Side-chain replacements in a nanobody against a Streptomyces DUF7739 protein

The site on this DUF7739 domain-containing protein, from an unclassified Streptomyces, mixes acidic side chains with exposed strand backbone and nonpolar patches. A binder must cover the nonpolar surface while compensating the polar groups for the water they lose. All structures and binding effects described here were computed, and none was measured.

Target sequence: MSTHLVTSHGADFFGHDRYPLPFITGLRDYINGVVPYDERRPLVKLLEHAAAEGAEFTPAQAQAIGEALMKVASHRFTKPKVAAAVRLLAEAAGRAATDGETWDWALTDEKELAT

Starting nanobody (VHH) sequence: QVQLQESGGGLVQPGGSLRLSCAASGSISSMFLLGWYRQAPGKQRELVAAIIGRSRIGYADSVKGRFTISRDNAKNTVYLQMNSLKPEDTAVYYCTALPRSKPSLYWGQGTQVTVSS

Co-folded model of the target and the binder:
């Protein structure tokens, strides 16, 4: 059983992107290694809550999350596949912020997508 | 648990219109995805239209310009307005919803749409 995070404002055909949940929960280690101390703890708490329950981020929250994720994606210690995925996530956050719209997160189970 | 019930299907001539409704037993305002799938005999189920979050709407290329998805949060109802119907649109249409906090995609029982001359 594999749970995925889906986000609004994604790059795919219907405008949502999917990420394995362990990728999202593993972002804590990257954020703690890259994001400044005064920013990291509130961000990690926000993202962990969203990964457990879904979220409706304000445009301001989406902008802040996207900026932090770009720091992770651009950091020299971030593995290339992780950096690519984080950049896609950050770009979706940026689209929501730019458009002045909420950035939404939800959980999905691949088994629930089959009839 | 949210229950979804479609209505409005039927037989229509090519070029005609139908409006599908999907009544939900609970609030739809908090859903991440509200959508319509369709499945023709012998075909895979395909996503036709979706509302994602509050404001993003997407359509399959085969229906873009002809179908319009909308919702009425006060009535907990999702709509699919289908115009300029073609025989290729013949299918069972299913309403779907994905809540933010639960990984279960909810499905209606489906409503048959038949486009035939």
């Amino acid at each position: 059983m594999s749970t995925h995070l889906v986000t609004s404002h994604g790059a795919d055909f219907f405008g949502h992107d999917r990420y394995p949940l362990p990728f999202i929960t593993g972002l804590r280690d990257y954020i703690n290694g890259v994001v400044p101390y005064d920013e990291r703890r509130p961000l990690v708490k926000l993202l962990e809550h969203a990964a457990a329950e879904g979220a409706e981020f304000t445009p301001a929250q989406a902008q802040a999350i996207g900026e932090a994720l770009m720091k992770v994606a651009s950091h020299r210690f971030t593995k290339p596949k992780v950096a690519a995925a984080v950049r896609l996530l950050a770009e979706a956050a940026g689209r929501a912020a730019t458009d002045g719209e909420t950035w939404d997160w939800a959980l999905t189970d691949e088994k629930e997508l089959a009839t | 648990q949210v229950q979804l019930q479609e209505s409005g299907g039927g037989l229509v001539q090519p070029g005609g219109s139908l409006r599908l409704s999907c009544a939900a037993s609970g609030s739809i305002s908090s859903m991440f995805l509200l959508g319509w799938y369709r499945q023709a005999p012998g075909k895979q189920r395909e996503l036709v239209a979706a509302i994602i979050g509050r404001s993003r709407i997407g359509y399959a290329d085969s229906v873009k310009g002809r179908f319009t998805i909308s919702r009425d949060n006060a009535k907990n109802t999702v709509y699919l307005q289908m115009n300029s119907l073609k025989p290729e649109d013949t299918a069972v249409y299913y309403c779907t919803a994905l809540p933010r906090s639960k990984p279960s995609l909810y499905w209606g029982q489906g409503t048959q749409v038949t486009v035939s001359s």

Numbering is sequential along each chain and follows no antibody scheme. Each round made its replacements in the parent, the best design up to that point, and was compared with it.

Round 1. For predicted binding to the target, K102I with S104K, both in CDR3, was beneficial. Binder position 102 only grazed target L107 before and after, and position 104 had no stable contact either way. Binder L98 gained packing on target L113, while binder P103 lost a backbone hydrogen bond to target D109. These contacts did not clearly explain the gain, but both replacements were carried forward.

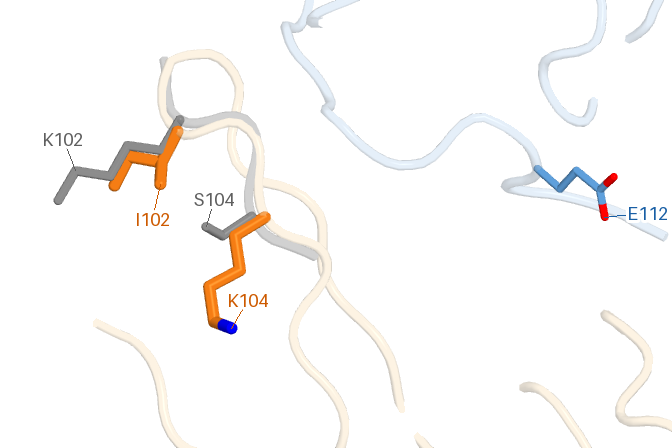
K102I and S104K with target E112, showing old side chains in gray, new ones in orange and target residues in blue. Dashes in these pictures mark polar contacts in a single prediction; some don't hold up in repeat predictions, and the text doesn't count them.

Round 2. Introduced into CDR3, L98K and I102T gave a predicted affinity that was essentially conserved. The lysine kept the leucine's packing on target T108 and L113 and added a hydrogen bond to the target L107 backbone, which the threonine still only brushed. Binder Y37 lost its hydrogen bond to the target L113 backbone, and binder P103 left target L107. Gains and losses may have cancelled, and the parent was retained.

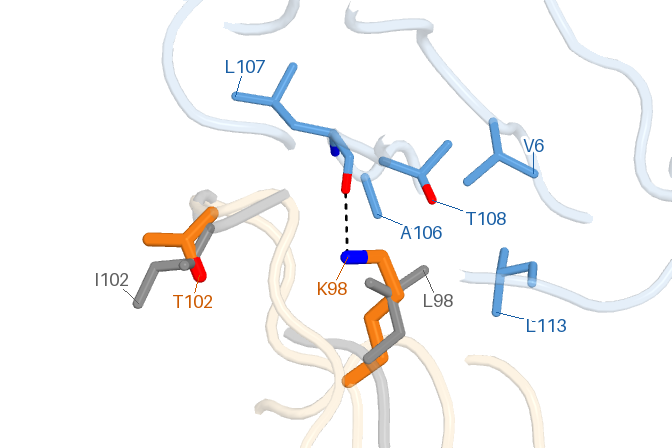
L98K and I102T with target A106, L107, T108 and L113.

Round 3. The modelled interface after I57L in CDR2 and L98Y in CDR3 was plausibly far less stable. Position 57 remained marginal to target F13. The tyrosine extended the leucine's packing to target A106, L107 and E112 and hydrogen-bonded to target L107 and T108. However, binder R56 lost its salt bridges to target D99 and E101, and binder Y37 its backbone partner. The larger ring may have gained local contact at the expense of fit elsewhere.

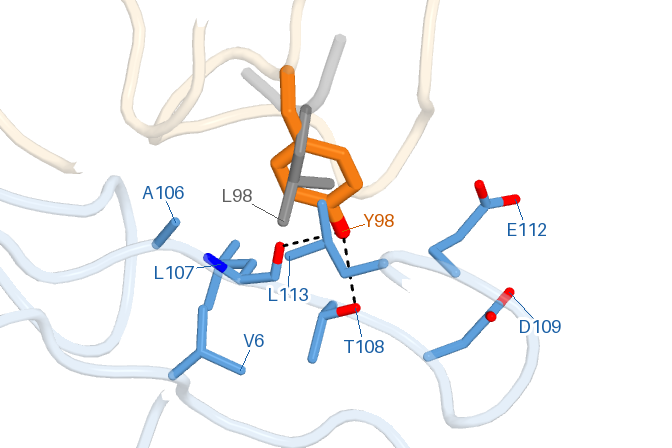
L98Y with target A106, L107, T108, E112 and L113.

Round 4. In terms of predicted binding, G58N in CDR2 with I102L in CDR3 was a large step backward from the parent. Where the glycine had skimmed target F13 and F14, the asparagine packed on F14 and hydrogen-bonded to its backbone. Position 102 stayed peripheral, and binder framework residues Y37 and R45 gained polar contacts with target E112. The added contacts left the decline unexplained.

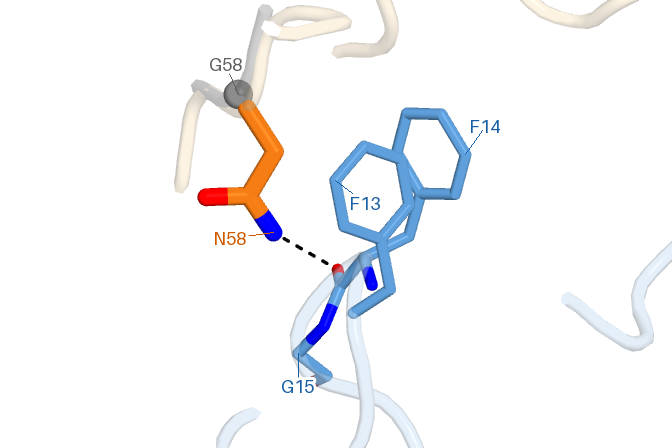
G58N with target F13, F14 and G15.

Round 5. For binding to the target, L98K with L105M, both in CDR3, was predicted to be beneficial. The lysine again kept its predecessor's packing and bonded to the target L107 backbone, but now also formed a salt bridge with target E112. The methionine retained contact with target L113 and added packing on E112, and the backbones of binder K104 and M105 hydrogen-bonded to that glutamate. Engaging E112 seemingly outweighed the loss of the binder Y37 bond and of binder F32 packing on target S8. The pair entered the parent.

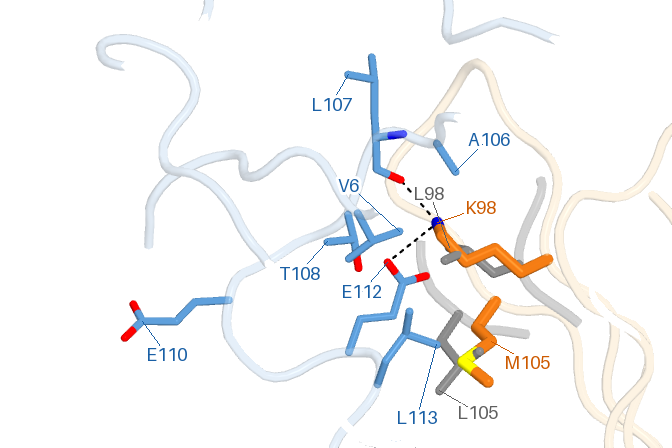
L98K and L105M with target L107, T108, E112 and L113.

Round 6. Introduced together, R56A in CDR2 and R100M in CDR3 gave a computed affinity that was severely compromised. Binder R56 had packed on and hydrogen-bonded to target H9 and bridged target D99 and E101, which the alanine could not do. The methionine kept packing on target D104 and A106 and backbone pairing with target L107, but lost the salt bridges to target E56 and D104 and a bond to the target A55 backbone. Leaving both acidic patches without these cations was the likely cost.

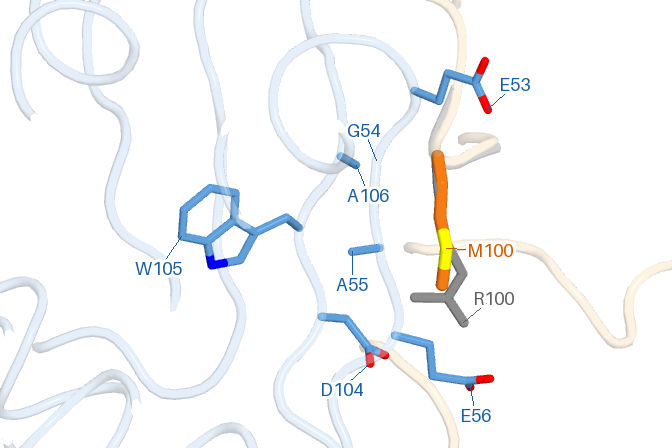
R100M with target A55, E56, D104 and A106.

Round 7. After F32N in CDR1 and K98I in CDR3, the predicted interface was plausibly much less stable. No reliable pose emerged, so the new contacts were unknown. In the parent, the phenylalanine covered target V6, T7, D104 and A106, and the lysine engaged target L107 and E112. Asparagine lacks that broad nonpolar face and isoleucine lacks the amine, so either could have been responsible.

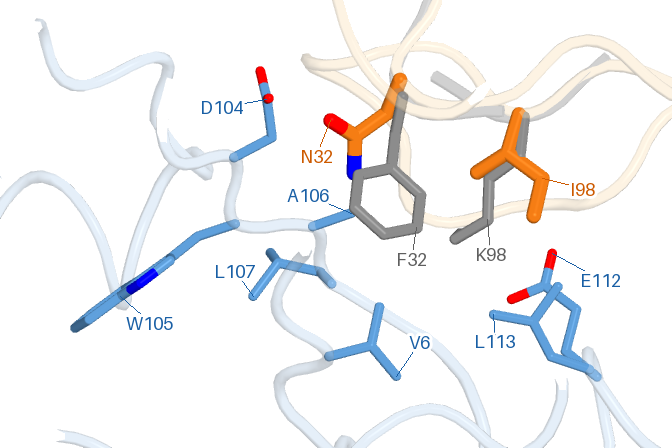
F32N and K98I laid onto the parent's pose, with target V6, D104, A106 and E112.

Round 8. R100S with P103T, both in CDR3, was a large step backward in predicted binding. The complex could not be modelled with confidence. Serine has neither the length nor the charge with which the arginine engaged target E56 and D104. Replacing the proline, which had rested on target T108, may also have loosened the loop.

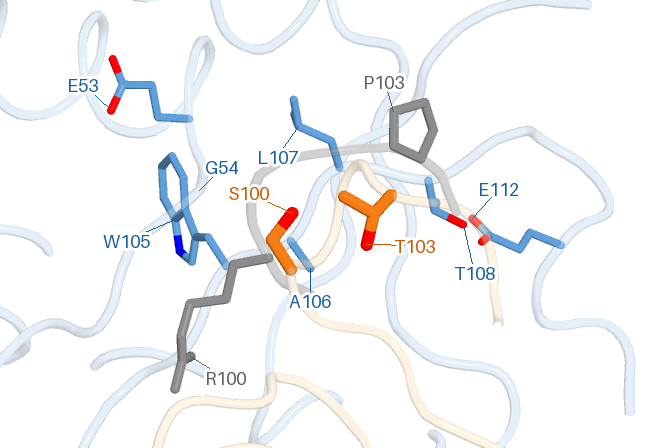
R100S and P103T laid onto the parent's pose, with target A106, L107 and T108.

Round 9. For predicted binding, R56V with Y59P, both in CDR2, was very harmful. The valine kept none of the arginine's contacts with target H9, D99 and E101, and the proline lost the tyrosine's faint contact with target F14. Binder I52 and I57 gained packing, but binder R54 lost its salt bridge to target E56. The proline may have distorted the backbone and compounded the loss of charge.

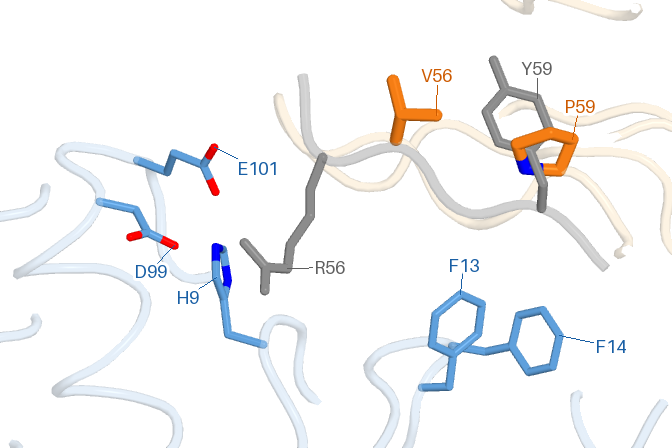
R56V and Y59P with target H9, F14, D99 and E101.

Round 10. Introduced into CDR3, K98L and I102Q left the expected affinity heavily compromised. The restored leucine packed only on target T108, giving up the lysine's contacts with target L107, E112 and L113, while the glutamine remained at the margin of L107. Binder K104 also released target E112, and binder R100 lost contact with target A55 and A106. This was consistent with the lysine organizing the loop, although the glutamine's share was unknown.

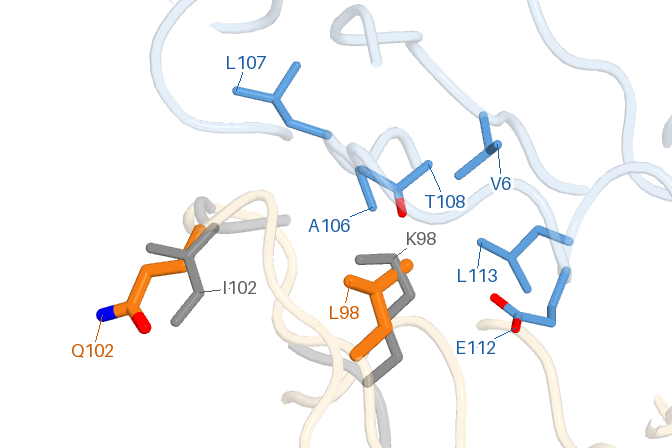
K98L and I102Q with target L107, T108, E112 and L113.

Round 11. The modelled interface after P99I and I102M, both in CDR3, was plausibly less stable. The isoleucine lost the proline's light contact with target A106, and position 102 still just grazed target L107. The loop gained backbone hydrogen bonds to target E53 and D109, but binder K98 and K104 lost their polar contacts with target E112. The proline may have mattered more for loop shape than for direct contact.

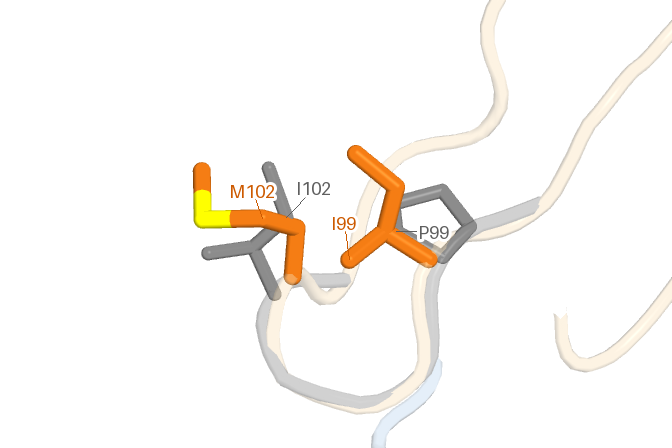
P99I and I102M, with no target residue near enough to be drawn.

Round 12. In terms of computed binding, F32I in CDR1 with I52L in CDR2 fell far behind the parent. No dependable pose was obtained. The original residues had covered neighboring surface, the phenylalanine around target V6 and A106 and the isoleucine on target S8 and F13. Both replacements were still hydrophobic, suggesting that shape mattered at one or both positions.

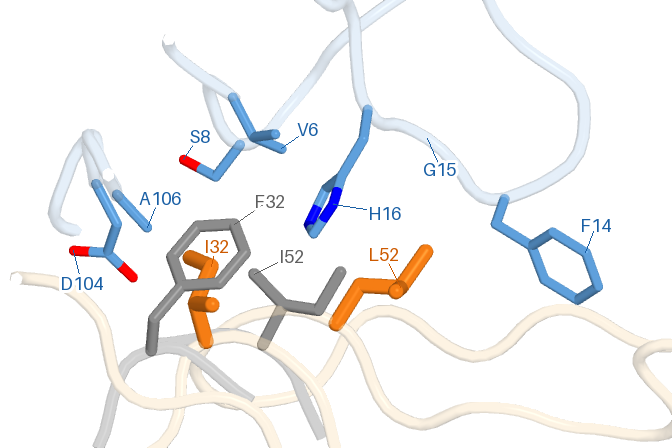
F32I and I52L with target V6, S8, D104 and A106.

Round 13. For binding to the target, I52M with R56I, both in CDR2, was predicted to be harmful. The methionine preserved packing on target S8 and F13. The new isoleucine packed on target H9 and F13 but lacked the arginine's hydrogen bond and its salt bridges to target D99 and E101. Nonpolar contact appeared to be an incomplete substitute for charge pairing.

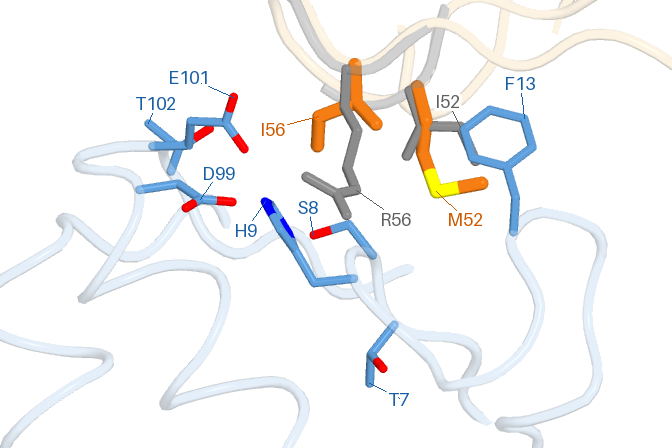
R56I and I52M with target H9, F13, D99 and E101.

Round 14. R54Y in CDR2 and K104R in CDR3 gave a predicted affinity that was compromised. The tyrosine lost the salt bridge to target E56 and retained little of the packing on target T102. Binder position 104 kept its hydrogen bond to target E112, as expected for a backbone interaction. The missing salt bridge was therefore the likelier cause.

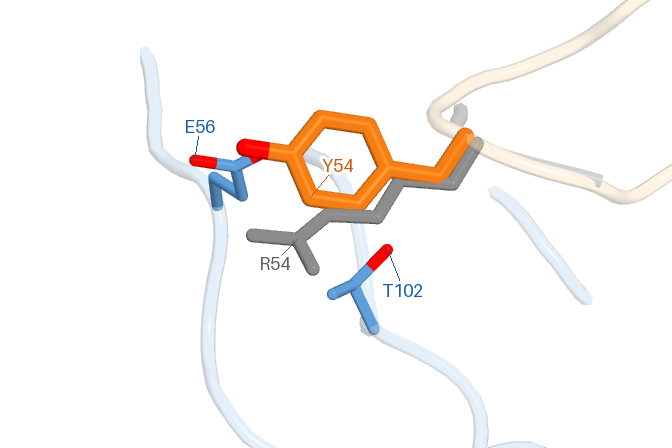
R54Y with target E56 and T102.

Round 15. After G58F in CDR2 and K98R in CDR3, the computed interface was plausibly far less stable. The phenylalanine turned a glancing contact with target F13 into packing. The arginine kept the salt bridge to target E112 and hydrogen-bonded to target T108, but lost the lysine's packing and its bond to the target L107 backbone. Binder K104 and M105 also lost their hold around target E112, perhaps because the broader guanidinium group displaced them.

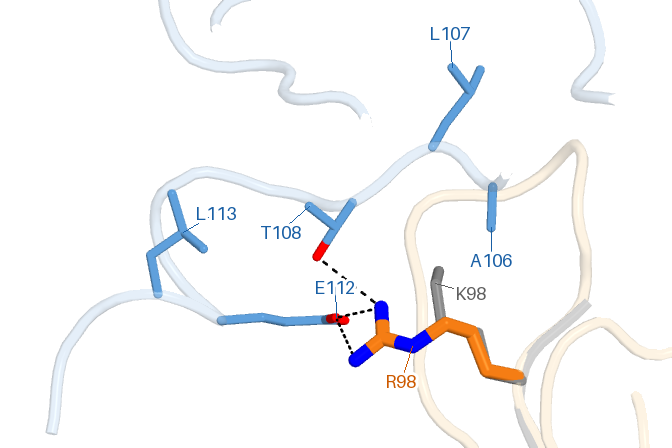
K98R with target L107, T108, E112 and L113.

Round 16. In terms of predicted binding, G53D with R56L, both in CDR2, was a major step backward. No convincing pose was found. The glycine had lain beside target D104, where an aspartate could cause crowding and repulsion, and the leucine removed the cation serving target D99 and E101.

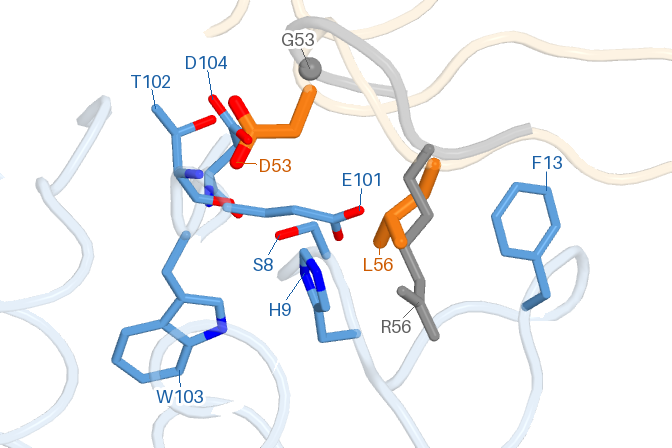
R56L and G53D laid onto the parent's pose, with target H9, E101 and D104.

Round 17. For modelled binding, G53E with R54K, both in CDR2, was strongly harmful. The pose was again unresolved. Lysine preserved the charge that had paired with target E56, though with shorter reach, while the glutamate introduced an acid near target D104. Repulsion would fit both this round and the previous one, but neither isolated it.

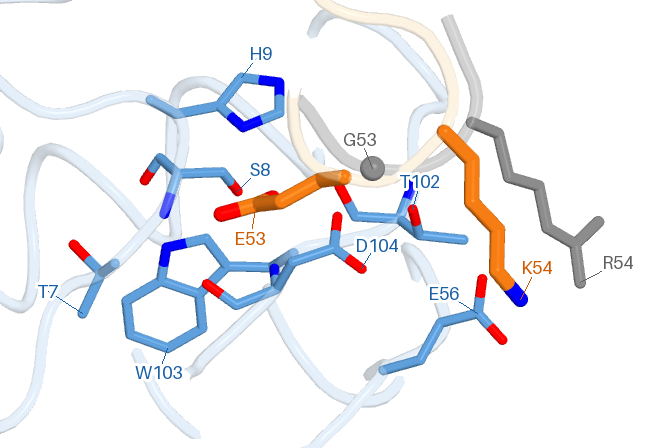
R54K and G53E laid onto the parent's pose, with target E56, T102 and D104.

Round 18. Introduced into CDR3, K98R and S101R gave a predicted affinity that was badly compromised. Binder R101 added a salt bridge to target E53, on which the serine had only packed. Binder R98 kept none of the lysine's interactions, making just a hydrogen bond to target T108, and binder R100 and M105 lost packing. As in round 15, arginine seemed a poor fit at position 98, and extra charge did not compensate.

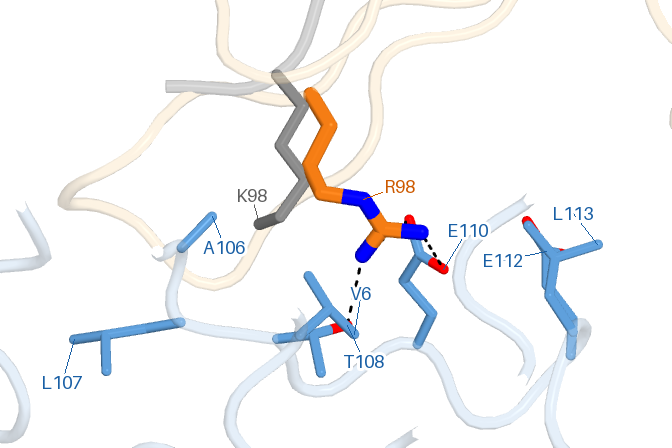
K98R with target L107, T108, E112 and L113.

The best design was that of round 5, carrying L98K, K102I, S104K and L105M. It was predicted to bind far better than the starting nanobody, with moderate confidence in the modelled interface.

Final sequence: QVQLQESGGGLVQPGGSLRLSCAASGSISSMFLLGWYRQAPGKQRELVAAIIGRSRIGYADSVKGRFTISRDNAKNTVYLQMNSLKPEDTAVYYCTAKPRSIPKMYWGQGTQVTVSS

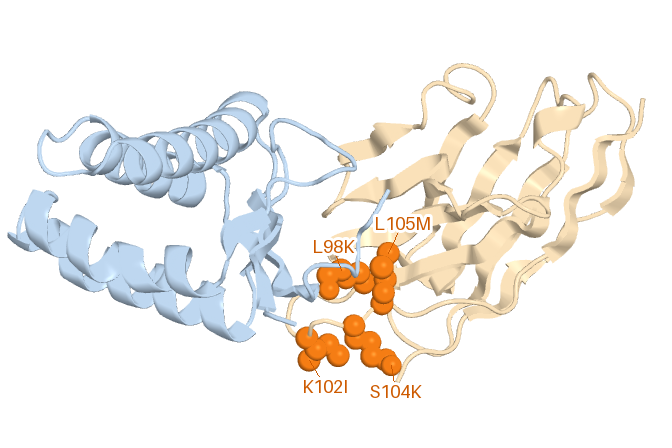
The final complex, with the target in pale blue, the binder in pale orange and side chains differing from the start as orange spheres.

Because replacements came in pairs, preferences at single positions remained inferences. The predictions favored long cations facing the target's acids: binder R54 at target E56, binder R56 at target D99 and E101, and binder R100 at target E56 and D104, with its backbone paired to target L107. At binder position 98 they favored lysine, whose slender chain could pack on target T108 and L113 while its amine served the L107 backbone and E112, alongside a flexible, nonpolar binder M105. The nonpolar contacts were best served by binder F32 over target V6 and A106, I52 against target S8 and F13, and framework L47 on target F14.

The predictions disfavored removing those arginines, putting acids at binder position 53, enlarging binder G58, replacing the CDR3 prolines, and placing tyrosine or arginine at binder position 98. Added contacts generally did not help when the existing charge pairs were disturbed.